The target is ArfGAP with dual PH domains 2, from primates.

Target sequence: MGDRERNKKRLLELLQAAGTGNAHCADCGAADPDWASYKLGIFICLNCSGVHRNFPDISKVKSVRLDFWDDSIVEGLKGTMDSS

Starting nanobody, numbered sequentially like the target: QVQLQESGGGLVQAGGSLRLSCAASGQTSSIIAMGWFRQAPGKEREFVALIIGPRRSTYYADSVQGRFTISRDNAETTVYLQMNSLKPEDTAVYYCAAAARNYDVEGYYKLYWGQGTQVTVSS

Modelled complex:
């Protein structure tokens, strides 16, 4: 079993990192987004995540708080964010 | 209920340009995103472009990146697709889509579709 608590901590650190803009939804600007598109490398709010679910070719979403994040998905998200 | 009407399709030579429009009517205040899909004969419908939310974030399929531009009129319910540098591979029926917020279930949206407009790119 992967380290669920470690990966959740890594995601929260990315979300709160200063100067990144990750503390606001990439699509609508709502504060404290708790979803991410791990394909697009962005954090988004619950409402915008629902829109992304209609477009699986370009976006794959998970809840930061409620979904399981294995190491490969967290590394993919971080890698996409870093290459932006 | 949301209704979508596409226009602007037609026949164009390779390398040419077309601009598609999609007008939304009905309960348009619930729309947060609009976009375009396309379907060529014998192929599955594929995503083309999406514009989301008040920040107007835009997303594109790799095959059209840099050639197509989606935009949305401010305060209006019309979305546009400017298609430049068209190729025969872009030949398809283009469908407008709108994601409307479902106020009964937070985080869920209904997706509405237009009837489609034919784009044909001749070589």
């Amino acid at each position: 079993m992967g380290d669920r608590e470690r990966n959740k901590k890594r995601l929260l650190e990315l979300l709160q990192a200063a100067g990144t803009g990750n503390a606001h939804c990439a699509d609508c600007g709502a504060a404290d987004p708790d979803w991410a598109s791990y394909k697009l490398g962005i954090f988004i709010c619950l409402n915008c995540s629902g829109v992304h679910r209609n477009f699986p070719d370009i976006s794959k979403v998970k809840s930061v708080r409620l979904d399981f994040w294995d190491d490969s998905i967290v590394e993919g998200l971080k890698g996409t964010m870093d290459s932006s | 209920q949301v209704q979508l009407q596409e226009s602007g399709g037609g026949l164009v030579q390779a390398g040419g340009s077309l601009r598609l429009s999609c007008a939304a009517s009905g309960q348009t205040s619930s729309i947060i995103a609009m976009g375009w899909f396309r379907q060529a004969p014998g192929k599955e419908r594929e995503f083309v472009a999406l514009i989301i939310g008040p920040r107007r974030s835009t997303y594109y399929a790799d095959s059209v990146q840099g050639r197509f531009t989606i935009s949305r009129d401010n305060a209006e319910t019309t979305v546009y697709l400017q298609m430049n540098s068209l190729k025969p591979e872009d030949t398809a029926v283009y469908y407008c889509a709108a994601a409307a917020r479902n106020y009964d279930v937070e985080g869920y949206y209904k997706l509405y579709w237009g009837q489609g407009t034919q784009v044909t790119v001749s070589s």

None of these binders was made or tested, so every structure and binding effect is a prediction.

The first trial paired I32G in CDR1 with K110E in CDR3. I32 only grazed the target's V51, and K110 had no steady contact. The pair was predicted to bind more tightly and became the template. G32 still grazed V51, and E110 brushed the target's N54. The binder's A99 gained packing on target F55 as its F47 lost it, and G107 formed a backbone hydrogen bond to target N47. Removing bulk or changing charge may have let the loops settle differently.

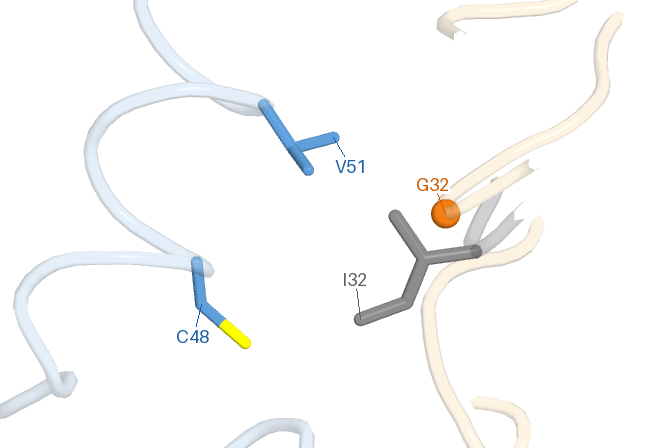
I32G near the target's C48 and V51, with the old side chain gray, the new one orange and target residues blue. In every panel, a dashed line is a polar contact in that particular model; the text counts only contacts that most of the models share.

Next came P54S in CDR2 and R101M in CDR3. P54 rested against the target's C28, while R101 just reached its N47. Predicted binding was about the same, and the template stayed. S54 hydrogen-bonded to the C28 backbone and M101 remained peripheral, so the new bond may simply have offset the lost packing.

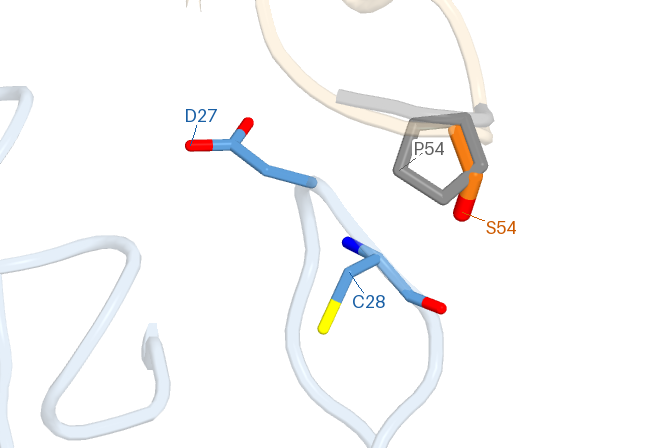
P54S beside the target's D27 and C28.

Trial 3 combined Y59H in CDR2 with L111V in CDR3. Y59 hydrogen-bonded to the target's D27 and lay against its L40 and I58, while L111 leaned on its N54 and F55. The variant was inferior by the score and was dropped. H59 kept only L40, and V111 only N54. Both replacements are shorter, and probably could not span the same surface.

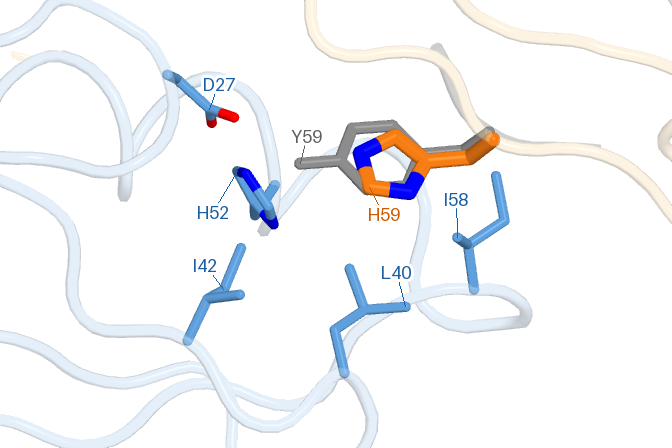
Y59H with the target's D27, L40, I42, H52 and I58.

A33N and L111Y followed. A33, in CDR1, lightly touched the target's V51 and F55, and L111 packed against its N54 and F55. Binding was predicted to be much weaker, and neither mutation was kept. The complex could not be modelled with confidence, leaving no new contacts to interpret. Crowding near F55 is a possibility, since both side chains grew.

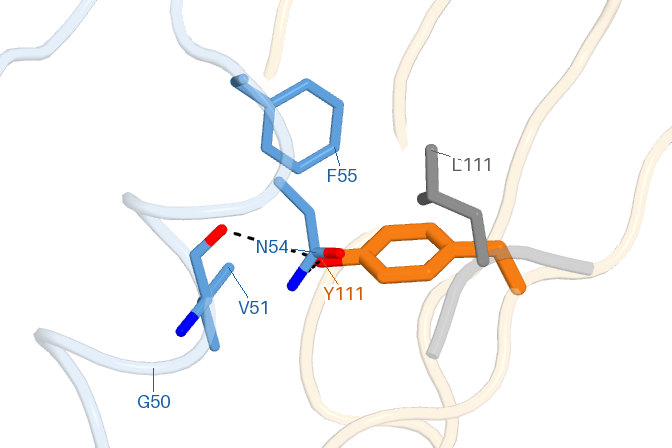
L111Y with the target's G50, V51, N54 and F55.

Trial 5 changed the same lightly engaged alanine with A33G and added E106P in CDR3, where the glutamate packed against the target's L46. This was predicted to improve binding, and both mutations joined the template. G33 and P106 made only glancing contacts, with target V51 and L46 respectively. The binder's F47 regained target F55, and Y59 picked up target I42 and H52, although the A99 and G107 contacts gained in the first trial disappeared. A smaller residue at 33 or a stiffer CDR3 may have helped CDR2 seat itself.

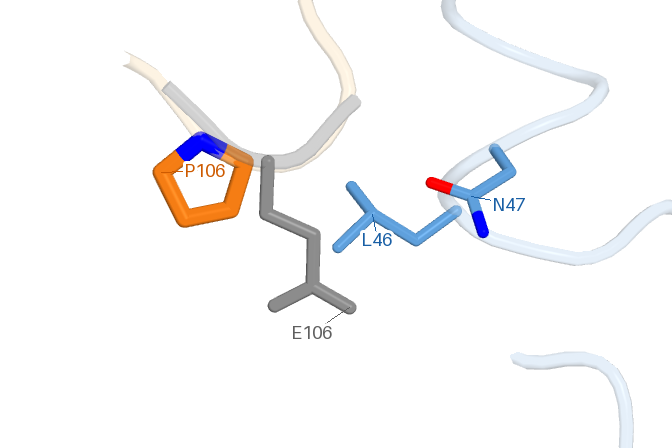
E106P near the target's L46 and N47.

In trial 6, Y59W was paired with L111Y. Y59 now packed on the target's L40, I42 and H52 while hydrogen-bonding to its D27, and L111 still lay against its N54 and F55. The design was far inferior by the score and was discarded. W59 covered L40, I42 and I58 but lost the D27 bond, which suggests a role for the tyrosine hydroxyl. Y111 kept the leucine's partners, yet nearby Y109 lost a backbone hydrogen bond to target N54, perhaps displaced by the larger ring.

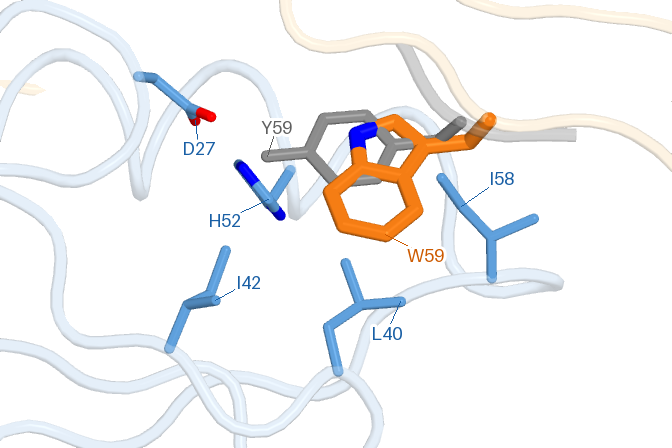
Y59W among the target's D27, L40, I42, H52 and I58.

G33N and R55L came next. G33 skimmed the target's V51. R55, in CDR2, stretched along the target's D27, C28 and G29, hydrogen-bonding to the C25 backbone and pairing its own backbone with that of D27. The variant was predicted to bind more weakly, so the template stood. L55 preserved the backbone pairing but lost C25 and G29, consistent with a shorter side chain that cannot donate hydrogen bonds. N33 pressed against V51, possibly at the expense of the binder's A99, which lost that contact.

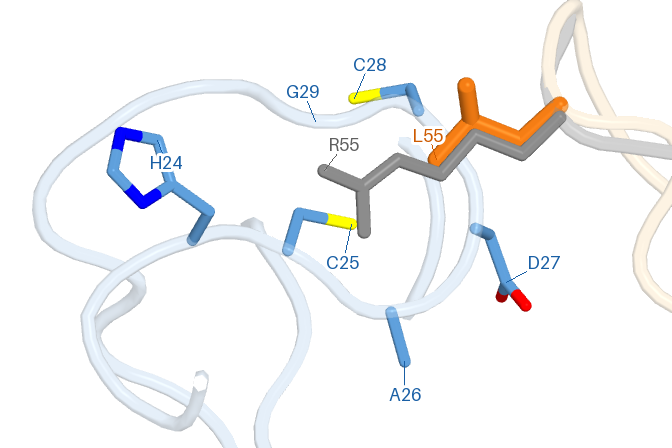
R55L along the target's loop from H24 to G29.

Trial 8 tested P54K and Y109L. P54 sat against the target's C28, and Y109, in CDR3, covered its N47, G50 and V51. The score showed little difference, and the template was retained. K54 made a backbone hydrogen bond with target D27. L109 gave up N47 but held G50, V51 and the backbone bond to target N54, while the binder's Y59 lost target I42. Leucine seems able to supply much of the tyrosine's packing, although K54 may have masked a cost.

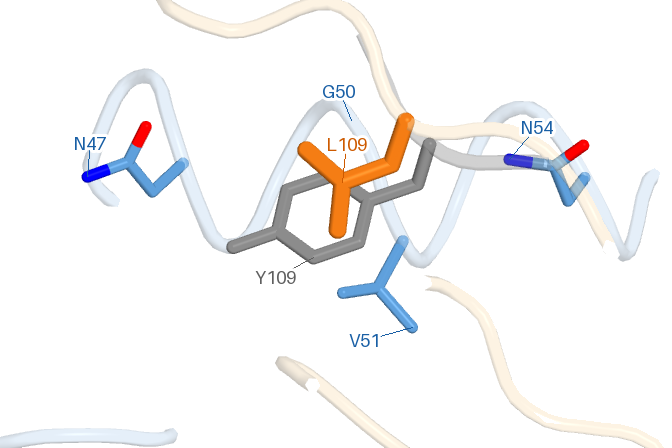
Y109L against the target's N47, G50, V51 and N54.

R101I and P106T altered CDR3 residues that only brushed the target, at N47 and L46 respectively. Predicted binding was essentially unchanged, and neither was adopted. Both new residues lacked steady contacts, while the binder's Y109 gained a hydrogen bond to N47 and A99 lost target V51. These positions probably lie too far toward the rim to contribute much directly.

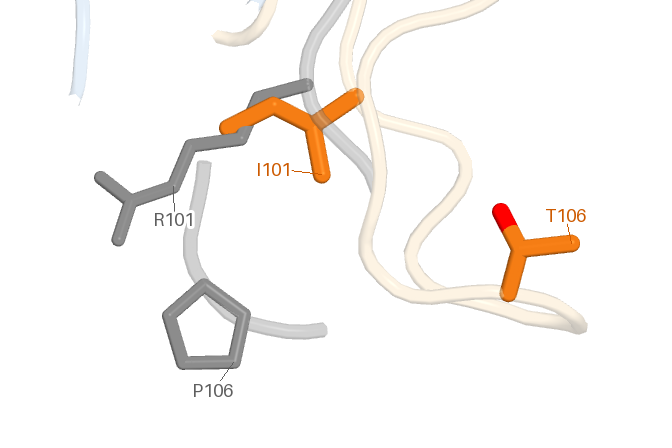
P106T and R101I, with the old binder laid onto the new pose and no target residue close enough to draw.

Trial 10 brought together G32E and L111I. G32 was just within reach of the target's V51, and L111 packed on its N54 and F55. The mutations were predicted to impair binding severely and were set aside. I111 kept the same partners, and E32 grazed target N47 and V51. Elsewhere, R55 lost its bond to target C25, A99 shifted from target V51 to F55, and F47 lost F55. A charge near the nonpolar V51, or isoleucine's branching close to the backbone, may have disturbed the fit.

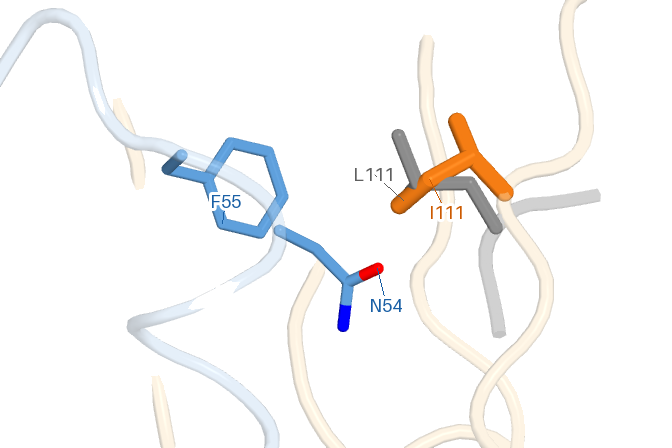
L111I beside the target's N54 and F55.

The next trial combined I52H in CDR2 with A99H and G107M in CDR3. I52 nestled against the target's D27, V51 and H52, A99 packed on its V51, and G107 skirted its L46, N47 and G50. Weaker binding was predicted, and the template held. The binder's H52 hydrogen-bonded to D27 and reached target C48, H99 hydrogen-bonded to target N54, and M107 packed on L46. However, the binder's L111 and framework F37 both lost target F55, though Y59 gained it. The added bulk may have loosened the grip on that ring by more than the new bonds repaid.

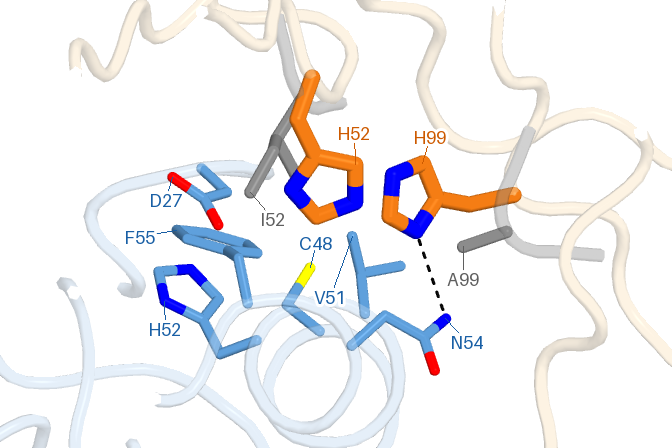
I52H and A99H with the target's D27, C48, V51, H52, N54 and F55.

Trial 12 introduced G32D, S57D and Y109F. G32 grazed the target's V51, and Y109 covered its N47, G50 and V51. S57, in CDR2, hydrogen-bonded to the target's D27 and the backbone of its A26. The design was predicted to bind far more weakly and was not kept. F109 preserved the tyrosine's contacts, and D32 remained marginal. The new aspartate at 57 lost the serine's bonds and sat close to the negative D27, while R55 lost its bonds to target C25 and D27. Charge repulsion is a likely contributor, though D32 may share the blame.

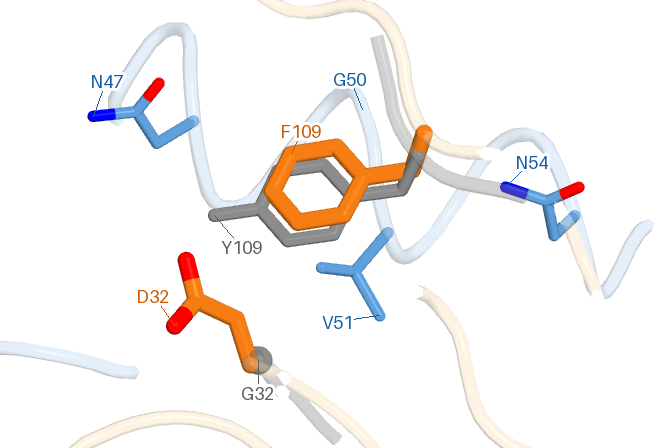
Y109F and G32D with the target's N47, G50, V51 and N54.

I52H was then tried with A99M, again replacing residues that both packed on the target's V51, with I52 also touching its D27 and H52. By the score this was greatly inferior, and the template remained. The new histidine met target D27, C48 and V51, now without a hydrogen bond, and M99 moved from V51 to target N54. Despite some gains elsewhere, Y109 lost its backbone bond to N54 and L111 lost target F55. The space around V51 probably has little room for larger residues.

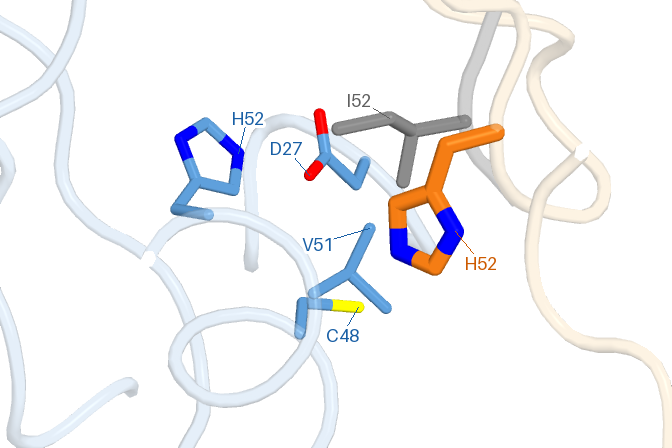
I52H among the target's D27, C48, V51 and H52.

Trial 14 made the mutations P54V, R55S and R101F. P54 touched the target's C28, R55 ran along its loop from C25 to G29, and R101 brushed its N47. The set was predicted to impair binding and was dropped. V54 and F101 kept their predecessors' contacts, but S55 was left with only a hydrogen bond to the target's D27 backbone. As with leucine at 55, the loss of arginine's reach is the likeliest explanation.

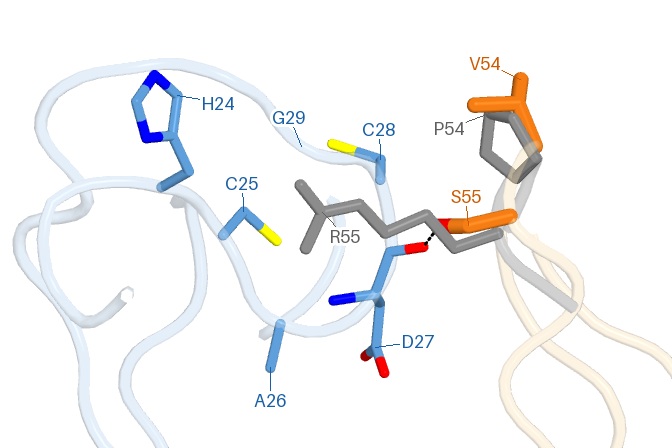
R55S and P54V beside the target's loop from H24 to G29.

G53V and S57D followed, both in CDR2. G53 lightly touched the target's D27, and S57 hydrogen-bonded to that residue and to the target's A26 backbone. The pair was predicted to bind more weakly, leaving the template in place. V53 made no steady contact. The aspartate again faced D27, and R55 lost its C25 bond and backbone pairing, though it formed a different bond to the D27 backbone. The recurrence points to repulsion, but valine might also have strained the loop.

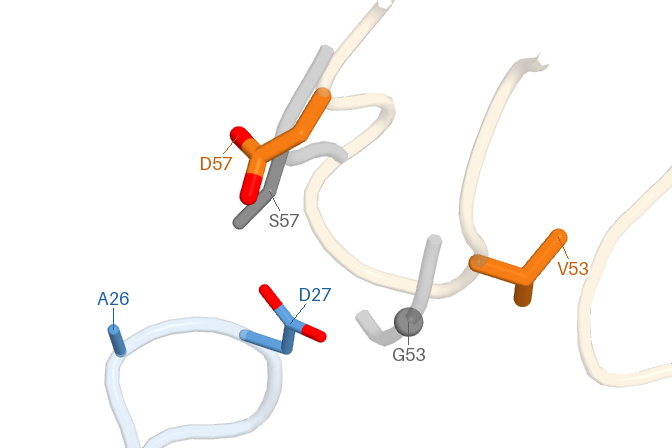
S57D and G53V near the target's A26 and D27.

Trial 16 combined I52V, P54S and V105I. I52 packed on the target's D27, V51 and H52, P54 lay on its C28, and V105 in CDR3 had no steady contact. Tighter binding was predicted, and this became the template. V52 kept D27 and V51, and I105 stayed off the target. S54 hydrogen-bonded to the C28 backbone and also paired its backbone with that of D27, using an amide hydrogen that proline lacks. Since P54S made little difference alongside R101M, the smaller V52 may have helped the loop draw closer, though no mutation was isolated.

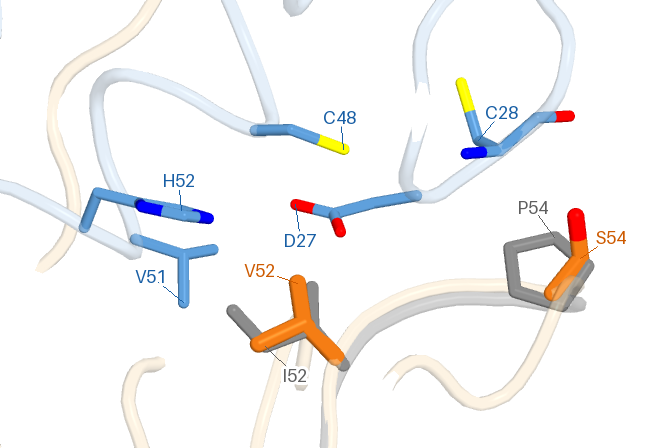
I52V and P54S with the target's D27, C28, C48, V51 and H52.

Trial 17 tested G53Q, S54R and L111P. G53 grazed the target's D27, S54 bonded to the backbone of its D27 and C28, and L111 packed on its N54 and F55. Binding was predicted to be greatly impaired, and the mutations were rejected. Q53 found no steady partner, R54 merely rested on C28, and P111 lost F55 and hardly reached N54. V52 also lost target V51, and R55 its bond to target C25. Weakening CDR2 and CDR3 together probably explains the size of the drop.

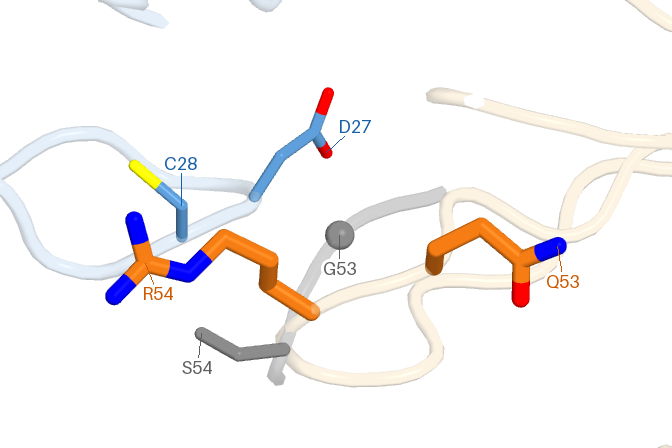
S54R and G53Q beside the target's D27 and C28.

The best design came from trial 16 and carried I32G, A33G, I52V, P54S, V105I, E106P and K110E. It had a confidently modelled interface and was predicted to bind far more tightly than the start.

Final sequence: QVQLQESGGGLVQAGGSLRLSCAASGQTSSIGGMGWFRQAPGKEREFVALIVGSRRSTYYADSVQGRFTISRDNAETTVYLQMNSLKPEDTAVYYCAAAARNYDIPGYYELYWGQGTQVTVSS

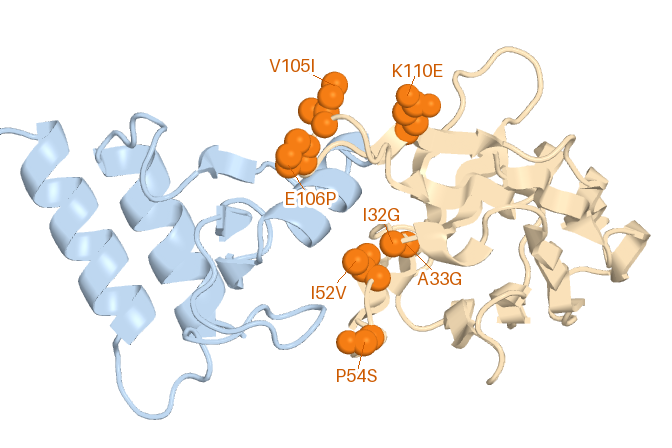
The final complex, with the target pale blue, the binder pale orange and side chains that differ from the start as orange spheres.

For this target, the predictions favor a CDR2 that hydrogen-bonds to the loop from C25 to G29. On the binder, that means serine at 54, a long arginine at 55, an uncharged serine at 57, and tyrosine at 59 to bond with the target's D27 while covering its L40, I42 and H52.

They also favor a close nonpolar fit around the target's V51 and F55. V51 suits compact residues at binder positions 52 and 99, with glycines nearby at 32 and 33 and a larger hydrophobic side chain at 109. F55 is held by the binder's F37, F47, L50 and L111, and every design that replaced L111 was inferior by the score, though always alongside other mutations. Binder positions 101 and 106 appear more tolerant. The predictions argue against acidic residues at binder positions 32 and 57, added bulk at 33, 52, 53 or 99, and a shorter side chain at 55.